Designing an antibody against PqqD

An aspartate on a helix of PqqD, the pyrroloquinoline quinone biosynthesis peptide chaperone from Hyphomicrobiales, meets both chains of our starting antibody Fv. Around it lie other acidic residues, a tyrosine and several nonpolar side chains.

Target sequence: MTPLSASDILVRPTWARLKHCEIRGQWVLLVPEQVLYPCPTTVEVLERLAAPTRYGAVIDALADEYDAPVDVIEADLSPLVMGLVEQGYVRRVDA

Starting design: VH: QVQLVQSGAEVKKPGASVKVSCKAFGYTFTNSYIHWVRQAPGQGLEWVGWIITSDGNTNYAQKFQGRVTMTRDTSISTAYMELSRLRSDDTAVYYCARSQGFVRRFDIWGQGTMVTVSS VL: DIQMTQSPSSVSASVGDRVTIACRASESIGIYLNWYQQRPGKAPQLLIYAFRHLDSGVPSRFSGSGSGTDFTLTINSLQPEDFATYYCQQLLIDSSTFGGGTKLEIK

Backbone model:
């Protein structure tokens, strides 16, 4: 896997549908043949990737939301996003 | 004001169970973890476990496996820790603390709940 | 489990002194080391997260340093309100462990 760069454009594929289940009071990720239950951190990332979005912009948005240094945010975010790319729930798109 | 407010002190006999509540105010409860930490009199801090408030998944320290159950009620923004088969060395102050998905820290703590186990 | 060894267990110091408290993890924990202050009868309060970053409102006389397994909390020019117990904490995704604590007492 190529390491993430701040200039990478990321998106959640249209077939991976993120929904809040009002009955269960929790988020679900609907993928072919499965229902997944992402943790709060994963939900925050997936919400930001409904449209093609620069990875650096995701870092900056989270740093602003948490009032935290970008290096701390990226330390948490990088392995999570790399895992989602590896699983196919987030993909890199060509610029 | 972001805060966690816990239920009041409890006195229990050995063999009983206790259930401590932790109510969240001022933030979105379902985007977080609630951790439980205890402190016996004159002793250090001991992590008991966490619950993910969005889905109810838990992880407990091995010492407490089989005796602790953590739950939450999202409709009232409240987490619970229940400890069963109490013994005298379970006497402690029990804290709840929040961590969010990013920036790993316990930034908000409850005031603590004293649980006394005596015969 | 990751064991957190904190030293010293207690220290006696005067106002104006510089104090250093050490914390060692049994395996690498990356940046995920926090420091807490606890005054008697109170809940712990966050001082430092991600080994070196001060929480909002924490005085600059507090600093954190370290890497991977070996971490240090330093308090420069102690003030009367700094006499408390200090805990380090590792907080990885799966679990958390606290150090045994360091009680800072007035000499």
């Amino acid at each position: 896997m190529t390491p993430l760069s701040a200039s990478d454009i990321l998106v959640r594929p249209t077939w991976a549908r993120l929904k809040h289940c009002e009955i269960r009071g929790q988020w679900v990720l609907l993928v072919p043949e499965q229902v997944l239950y992402p943790c709060p951190t994963t939900v925050e990332v997936l919400e930001r990737l409904a449209a093609p979005t620069r990875y650096g912009a995701v870092i900056d948005a989270l740093a602003d939301e948490y009032d935290a240094p970008v290096d701390v945010i990226e330390a948490d975010l990088s392995p999570l996003v790399m895992g989602l790319v590896e699983q196919g729930y987030v993909r890199r798109v060509d610029a | 004001q972001v805060q966690l407010v816990q239920s009041g002190a409890e006195v229990k006999k050995p063999g009983a169970s206790v259930k401590v509540s932790c109510k969240a105010f001022g933030y979105t409860f379902t985007n977080s973890y609630i951790h439980w930490v205890r402190q016996a009199p004159g002793q250090g801090l001991e992590w008991v476990g966490w619950i993910i408030t969005s889905d109810g998944n838990t992880n407990y320290a091995q010492k407490f496996q089989g005796r602790v159950t953590m739950t939450r009620d999202t409709s009232i923004s409240t987490a619970y820790m229940e400890l069963s088969r109490l013994r005298s060395d379970d006497t402690a102050v029990y804290y709840c603390a929040r961590s969010q998905g990013f920036v790993r820290r316990f930034d908000i703590w409850g005031q603590g709940t004293m649980v006394t186990v005596s015969s | 489990d990751i064991q957190m060894t904190q030293s010293p267990s207690s220290v006696s110091a005067s106002v104006g002194d510089r104090v250093t408290i050490a914390c060692r993890a049994s395996e690498s924990i990356g940046i995920y080391l926090n420091w807490y202050q606890q005054r008697p009868g109170k809940a712990p309060q966050l001082l430092i997260y991600a080994f070196r970053h001060l929480d909002s409102g924490v005085p600059s006389r507090f600093s954190g340093s370290g890497s991977g397994t070996d971490f240090t909390l330093t308090i420069n020019s102690l003030q009367p309100e700094d006499f408390a117990t200090y805990y380090c904490q590792q907080l990885l995704i799966d679990s958390s462990t606290f150090g045994g604590g360091t009680k800072l007492e007035i000499k």

Every structure and every effect on binding here is computed, not measured. Antibody residues are marked VH or VL, unmarked residues belong to PqqD, and numbering runs sequentially along each chain. Each step edits the baseline, the best design so far.

1. What happens if we change VH Asp55 to Thr and VL Tyr32 to Lys? The aspartate grazes Gln26 and Tyr37, while the tyrosine, in CDR-L1, hydrogen-bonds to Asp76 and the Ala75 backbone. Result: Computed binding falls sharply, and the baseline stays. No reliable pose emerges, so losing the tyrosine's bonds is only a possible cause.

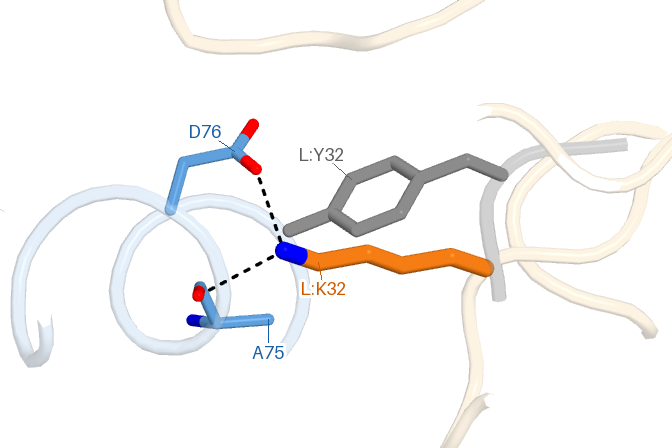
VL Tyr32 to Lys beside Ala75 and Asp76, with the old side chain gray, the new one orange and target residues blue. Only one of the repeated predictions is pictured each time, with dashes for its possible hydrogen bonds; the text goes by what most predictions agree on, which may be fewer bonds.

2. What about VH Gly101 to Tyr and VL His53 to Tyr? The glycine, in CDR-H3, bonds through its backbone to Thr41; the histidine, in CDR-L2, rests on Pro69. Result: Computed binding goes up, and both edits enter the baseline. VH Tyr101 lies against Pro40, while VL Tyr53 covers Pro69, Asp71 and Val72 and hydrogen-bonds to Asp71. Aromatic rings stack well on proline, so either edit could contribute.

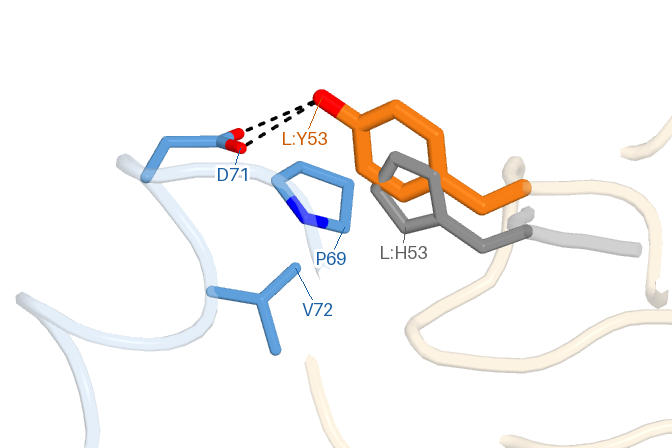
VL His53 to Tyr, with Pro69, Asp71 and Val72.

3. Suppose we change VL Tyr32 to Val and VL Tyr53 to Asn? One ring bonds to Ala75 and Asp76, and the other covers the Pro69 patch. Result: The model finds this design far less likely to bind. VL Val32 only brushes Asp76, and VL Asn53 skims Pro69 and Val72. Both seem too short.

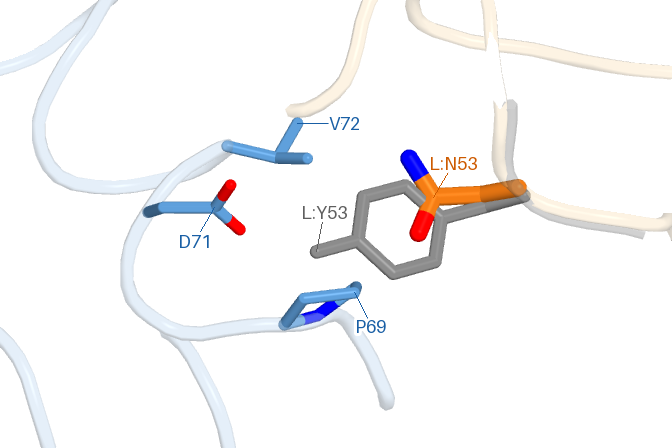
VL Tyr53 to Asn near Pro69, Asp71 and Val72.

4. How do VH Phe102 to Tyr and VL Tyr32 to Gly fare? The phenylalanine, in CDR-H3, nestles among Thr41, Glu44, Leu62, Tyr66, Asp76 and Leu77; the tyrosine bonds to Ala75 and Asp76. Result: Computed binding goes down. VH Tyr102 keeps those neighbours and bonds to the Thr41 backbone, but VL Gly32 makes no lasting contact. The lost bonds, or the cost of burying a hydroxyl, may outweigh the gain.

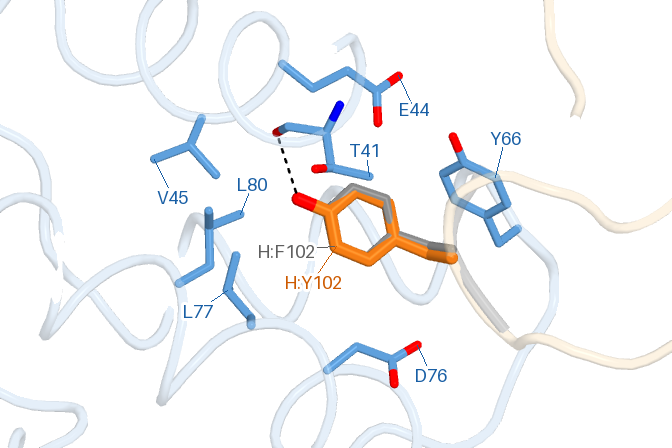
VH Phe102 to Tyr among Thr41, Glu44, Tyr66 and Leu77.

5. What follows from VH Ser54 to Leu with VH Phe102 to Ser? The serine, in CDR-H2, grazes Gly25 and Pro40, and the ring occupies the pocket lined by Leu62 and Leu77. Result: Binding is less likely, by the model. VH Leu54 reaches Trp27, VH Ser102 bonds to Glu44 and touches Tyr66, and its loop neighbours gain contacts. These probably cannot repay leaving the pocket's leucines uncovered.

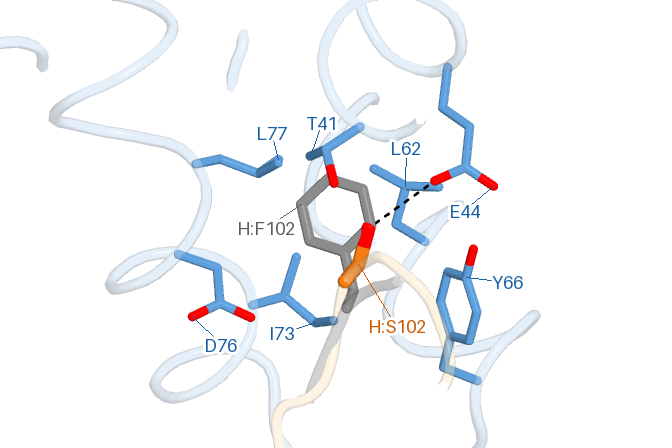
VH Phe102 to Ser, with Glu44, Leu62, Tyr66 and Leu77.

6. What if we change VH Phe102 to Lys and VH Arg104 to Asp? The ring fills the pocket, and the arginine forms a salt bridge with Asp76. Result: Computed binding drops steeply, with no dependable pose. Plausibly, a charge suits the largely nonpolar pocket poorly, and the new aspartate repels Asp76.

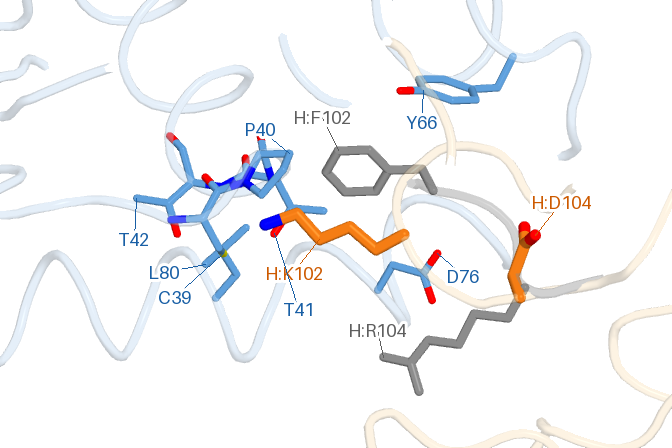
VH Phe102 to Lys and VH Arg104 to Asp, overlaid on the baseline pose near Thr41, Tyr66 and Asp76.

7. Where do VH Gln100 to Arg and VL Leu91 to Met take us? The glutamine, in CDR-H3, leans on Tyr66; the leucine, in CDR-L3, has no stable target contact. Result: The design is more likely to bind, by the model, and becomes the baseline. VH Arg100 keeps Tyr66 and adds a salt bridge to Glu65, while VH Val103 and VH Arg105 also engage Tyr66. VL Met91 stays off the target, so the charge pair is the likelier explanation, though it is not tested alone.

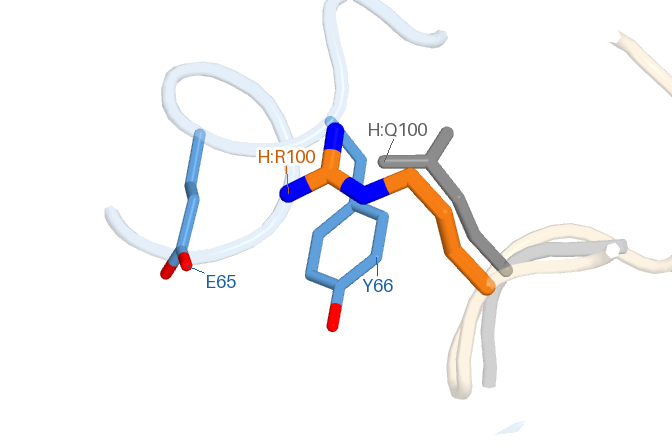
VH Gln100 to Arg beside Glu65 and Tyr66.

8. What do you expect from VH Ser54 to Ala and VL Ile93 to Ser? The serine skims Gly25 and Pro40, and the isoleucine has no regular target partner. Result: Computed binding holds about level, so the baseline stays. VH Ala54 just brushes Pro40 and VL Ser93 remains unengaged, suggesting that little is at stake in either swap.

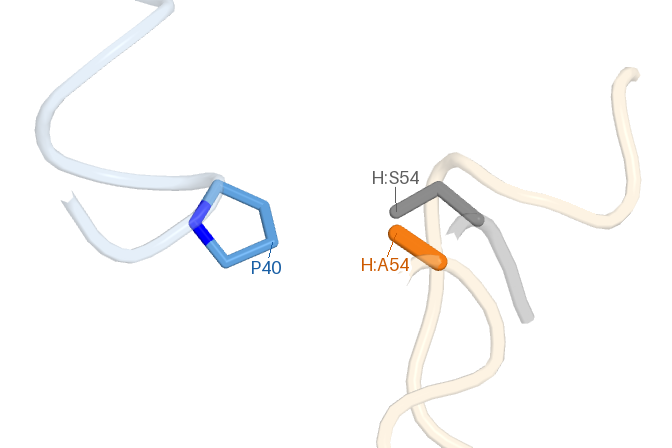
VH Ser54 to Ala next to Pro40.

9. And VH Arg100 to Glu with VL Tyr53 to Lys? The arginine holds Glu65 and Tyr66; the tyrosine spans Pro69, Asp71 and Val72. Result: Computed binding goes far down. VH Glu100 keeps Tyr66 but loses the bridge and may repel Glu65. VL Lys53 retains Pro69 and Val72 and pairs with Asp71, apparently too little compensation, especially as VH Val103 and VL Ala50 lose packing.

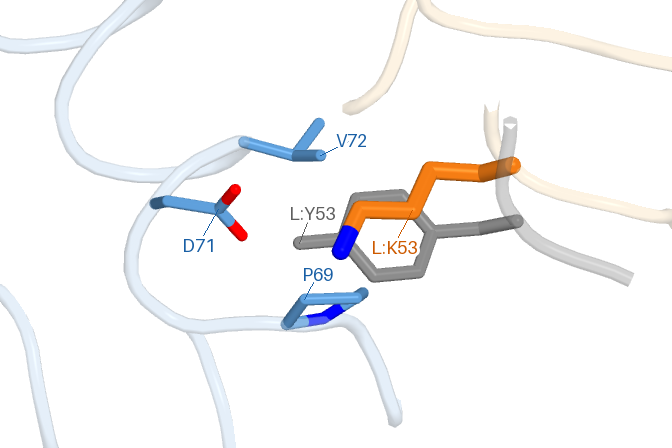
VL Tyr53 to Lys, with Pro69, Asp71 and Val72.

10. What comes of VH Asn31 to Lys, in CDR-H1, and VL Leu92 to Phe, in CDR-L3? Neither old residue touches the target consistently. Result: The model rates binding about as likely as before, and neither edit is kept. VH Lys31 grazes Glu44, VL Phe92 finds no partner, and VH Val103 slips off Tyr66. Merely approaching an acid seems to add little.

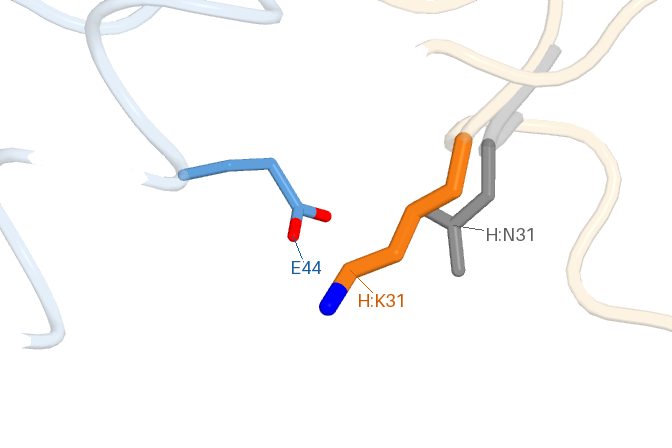
VH Asn31 to Lys near Glu44.

11. How about VH Val103 to His and VL Ala50 to Phe? Both old residues touch Val72; the valine also meets Tyr66 and Ala68, and its backbone bonds to Asp76. Result: Binding becomes far less likely, by the model. With no trustworthy pose, we can only suspect that two larger side chains crowd Val72.

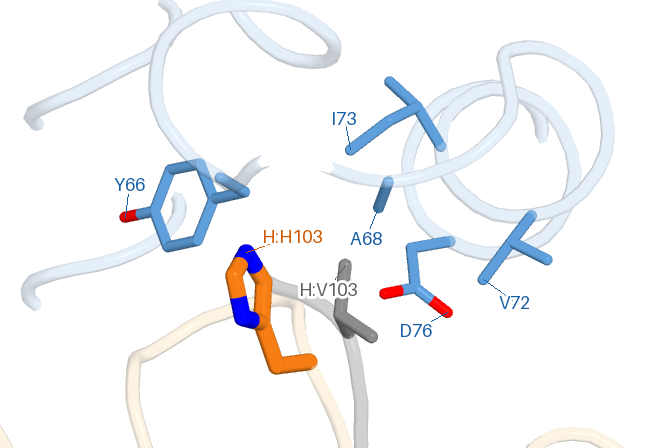
VH Val103 to His, overlaid on the baseline pose near Tyr66, Ala68, Val72 and Asp76.

12. What if the edits are VH Val103 to Ile and VH Arg105 to His? The valine has the contacts just described, and the arginine bonds to the Tyr66 backbone. Result: Computed binding declines. VH Ile103 keeps only Tyr66, and VH His105 disengages. VH Arg100 loses Glu65 and VH Phe102 loses Asp76 and Leu77, which suggests that the whole loop shifts.

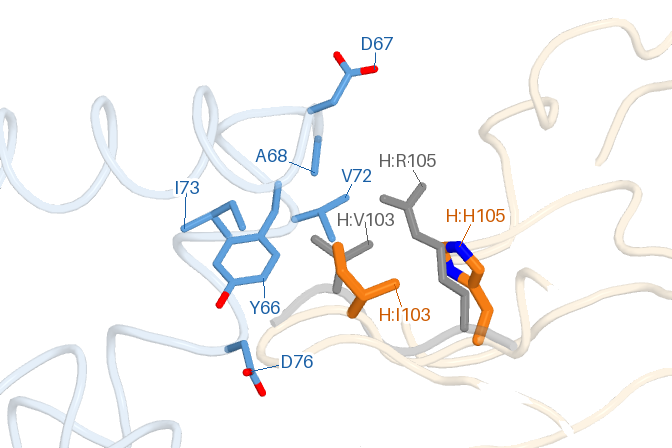
VH Val103 to Ile and VH Arg105 to His, with Tyr66, Ala68, Val72 and Asp76.

13. What is the effect of VH Arg104 to Thr and VL Tyr53 to Phe? The arginine pairs with Asp76, and the tyrosine bonds to Asp71 from the Pro69 patch. Result: A large fall in computed binding follows. VH Thr104 loses contact, VL Phe53 keeps only Pro69 and Val72, and VL Tyr32 releases Ala75. Giving up polar links to both aspartates is the probable cost.

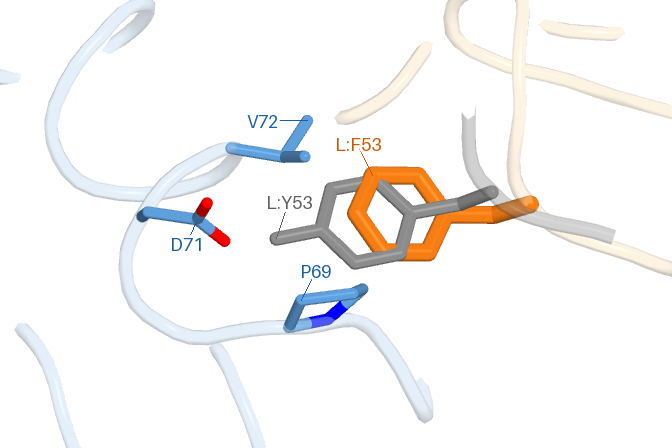
VL Tyr53 to Phe beside Pro69, Asp71 and Val72.

14. Suppose we try VH Phe102 to Leu and VL Tyr53 to Met? These rings occupy the pocket and the Pro69 patch, respectively. Result: By the model, this design is much less likely to bind. VH Leu102 stays in the pocket and gains Ile73 but loses Glu44 and Asp76; VL Met53 keeps only Pro69. Nonpolar character alone seems not to replace this pair of rings.

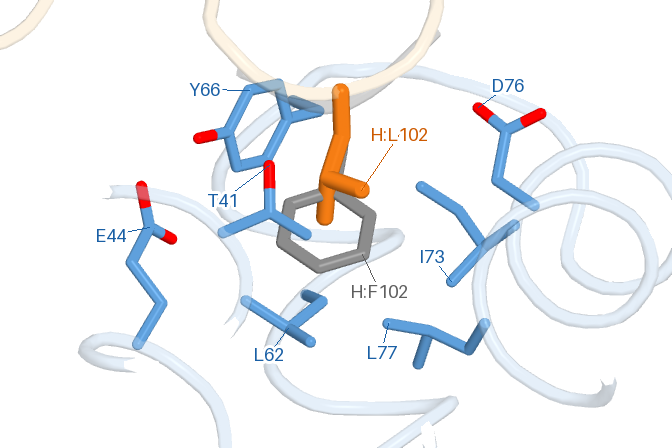
VH Phe102 to Leu among Thr41, Leu62, Tyr66, Ile73 and Leu77.

15. What happens with VH Phe102 to Trp and VH Arg104 to Trp? The phenylalanine sits in the pocket, and the arginine bridges to Asp76. Result: Computed binding goes down. VH Trp102 newly reaches Val45, Ile73 and Leu80 and bonds to Glu44, while VH Trp104 hydrogen-bonds to Asp76. Yet both of the loop's salt bridges vanish, and VH Val103 loses Tyr66 and Asp76, so the bulk may displace the loop.

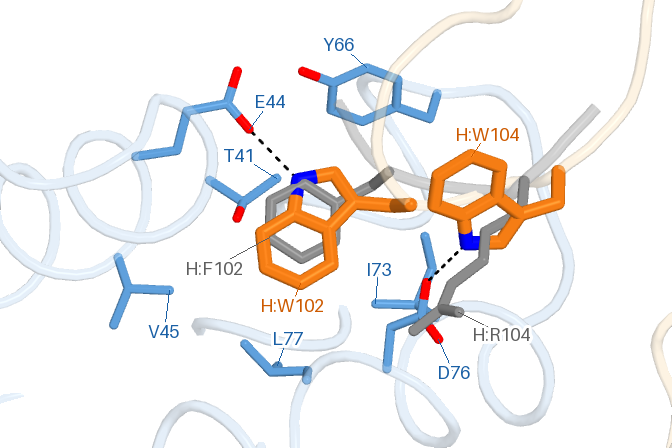
VH Phe102 to Trp and VH Arg104 to Trp, with Glu44, Val45, Ile73 and Asp76.

The best design is the baseline from step 7, carrying VH Gln100 to Arg, VH Gly101 to Tyr, VL His53 to Tyr and VL Leu91 to Met. Its computed binding is far above that of the start, and its interface is predicted with confidence.

Final design: VH: QVQLVQSGAEVKKPGASVKVSCKAFGYTFTNSYIHWVRQAPGQGLEWVGWIITSDGNTNYAQKFQGRVTMTRDTSISTAYMELSRLRSDDTAVYYCARSRYFVRRFDIWGQGTMVTVSS VL: DIQMTQSPSSVSASVGDRVTIACRASESIGIYLNWYQQRPGKAPQLLIYAFRYLDSGVPSRFSGSGSGTDFTLTINSLQPEDFATYYCQQMLIDSSTFGGGTKLEIK

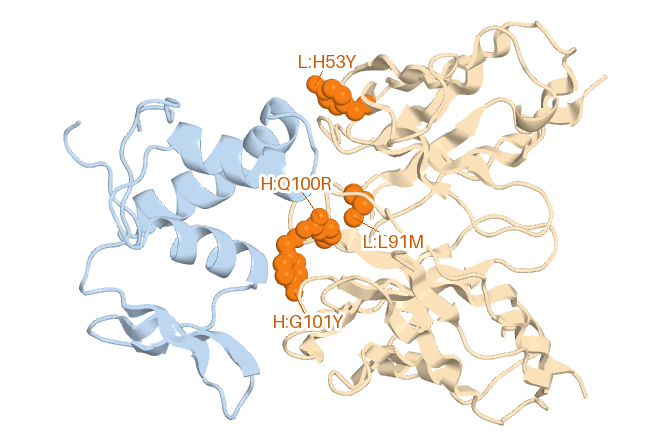
The final complex, with PqqD pale blue, the antibody pale orange and side chains that differ from the start as orange spheres.

So what does PqqD want from a binder? The predictions favor a closely fitted CDR-H3, with phenylalanine at VH 102 in the pocket between helices and a compact valine at VH 103. Arginines at VH 100 and VH 104 pair with Glu65 and Asp76, and VH Arg105 bonds to the Tyr66 backbone. Around this core they favor tyrosines: VH Tyr101 on Pro40, VL Tyr32 bonding to Ala75 and Asp76, and VL Tyr53 offering its ring to Pro69 and a hydrogen bond to Asp71.

The predictions argue against acids facing this acidic surface, extra bulk in the core, and trading the contacting rings for small or flexible side chains. Because the edits come in pairs, each single preference remains an inference. Judge any new contact together with what the rest of the interface gives up.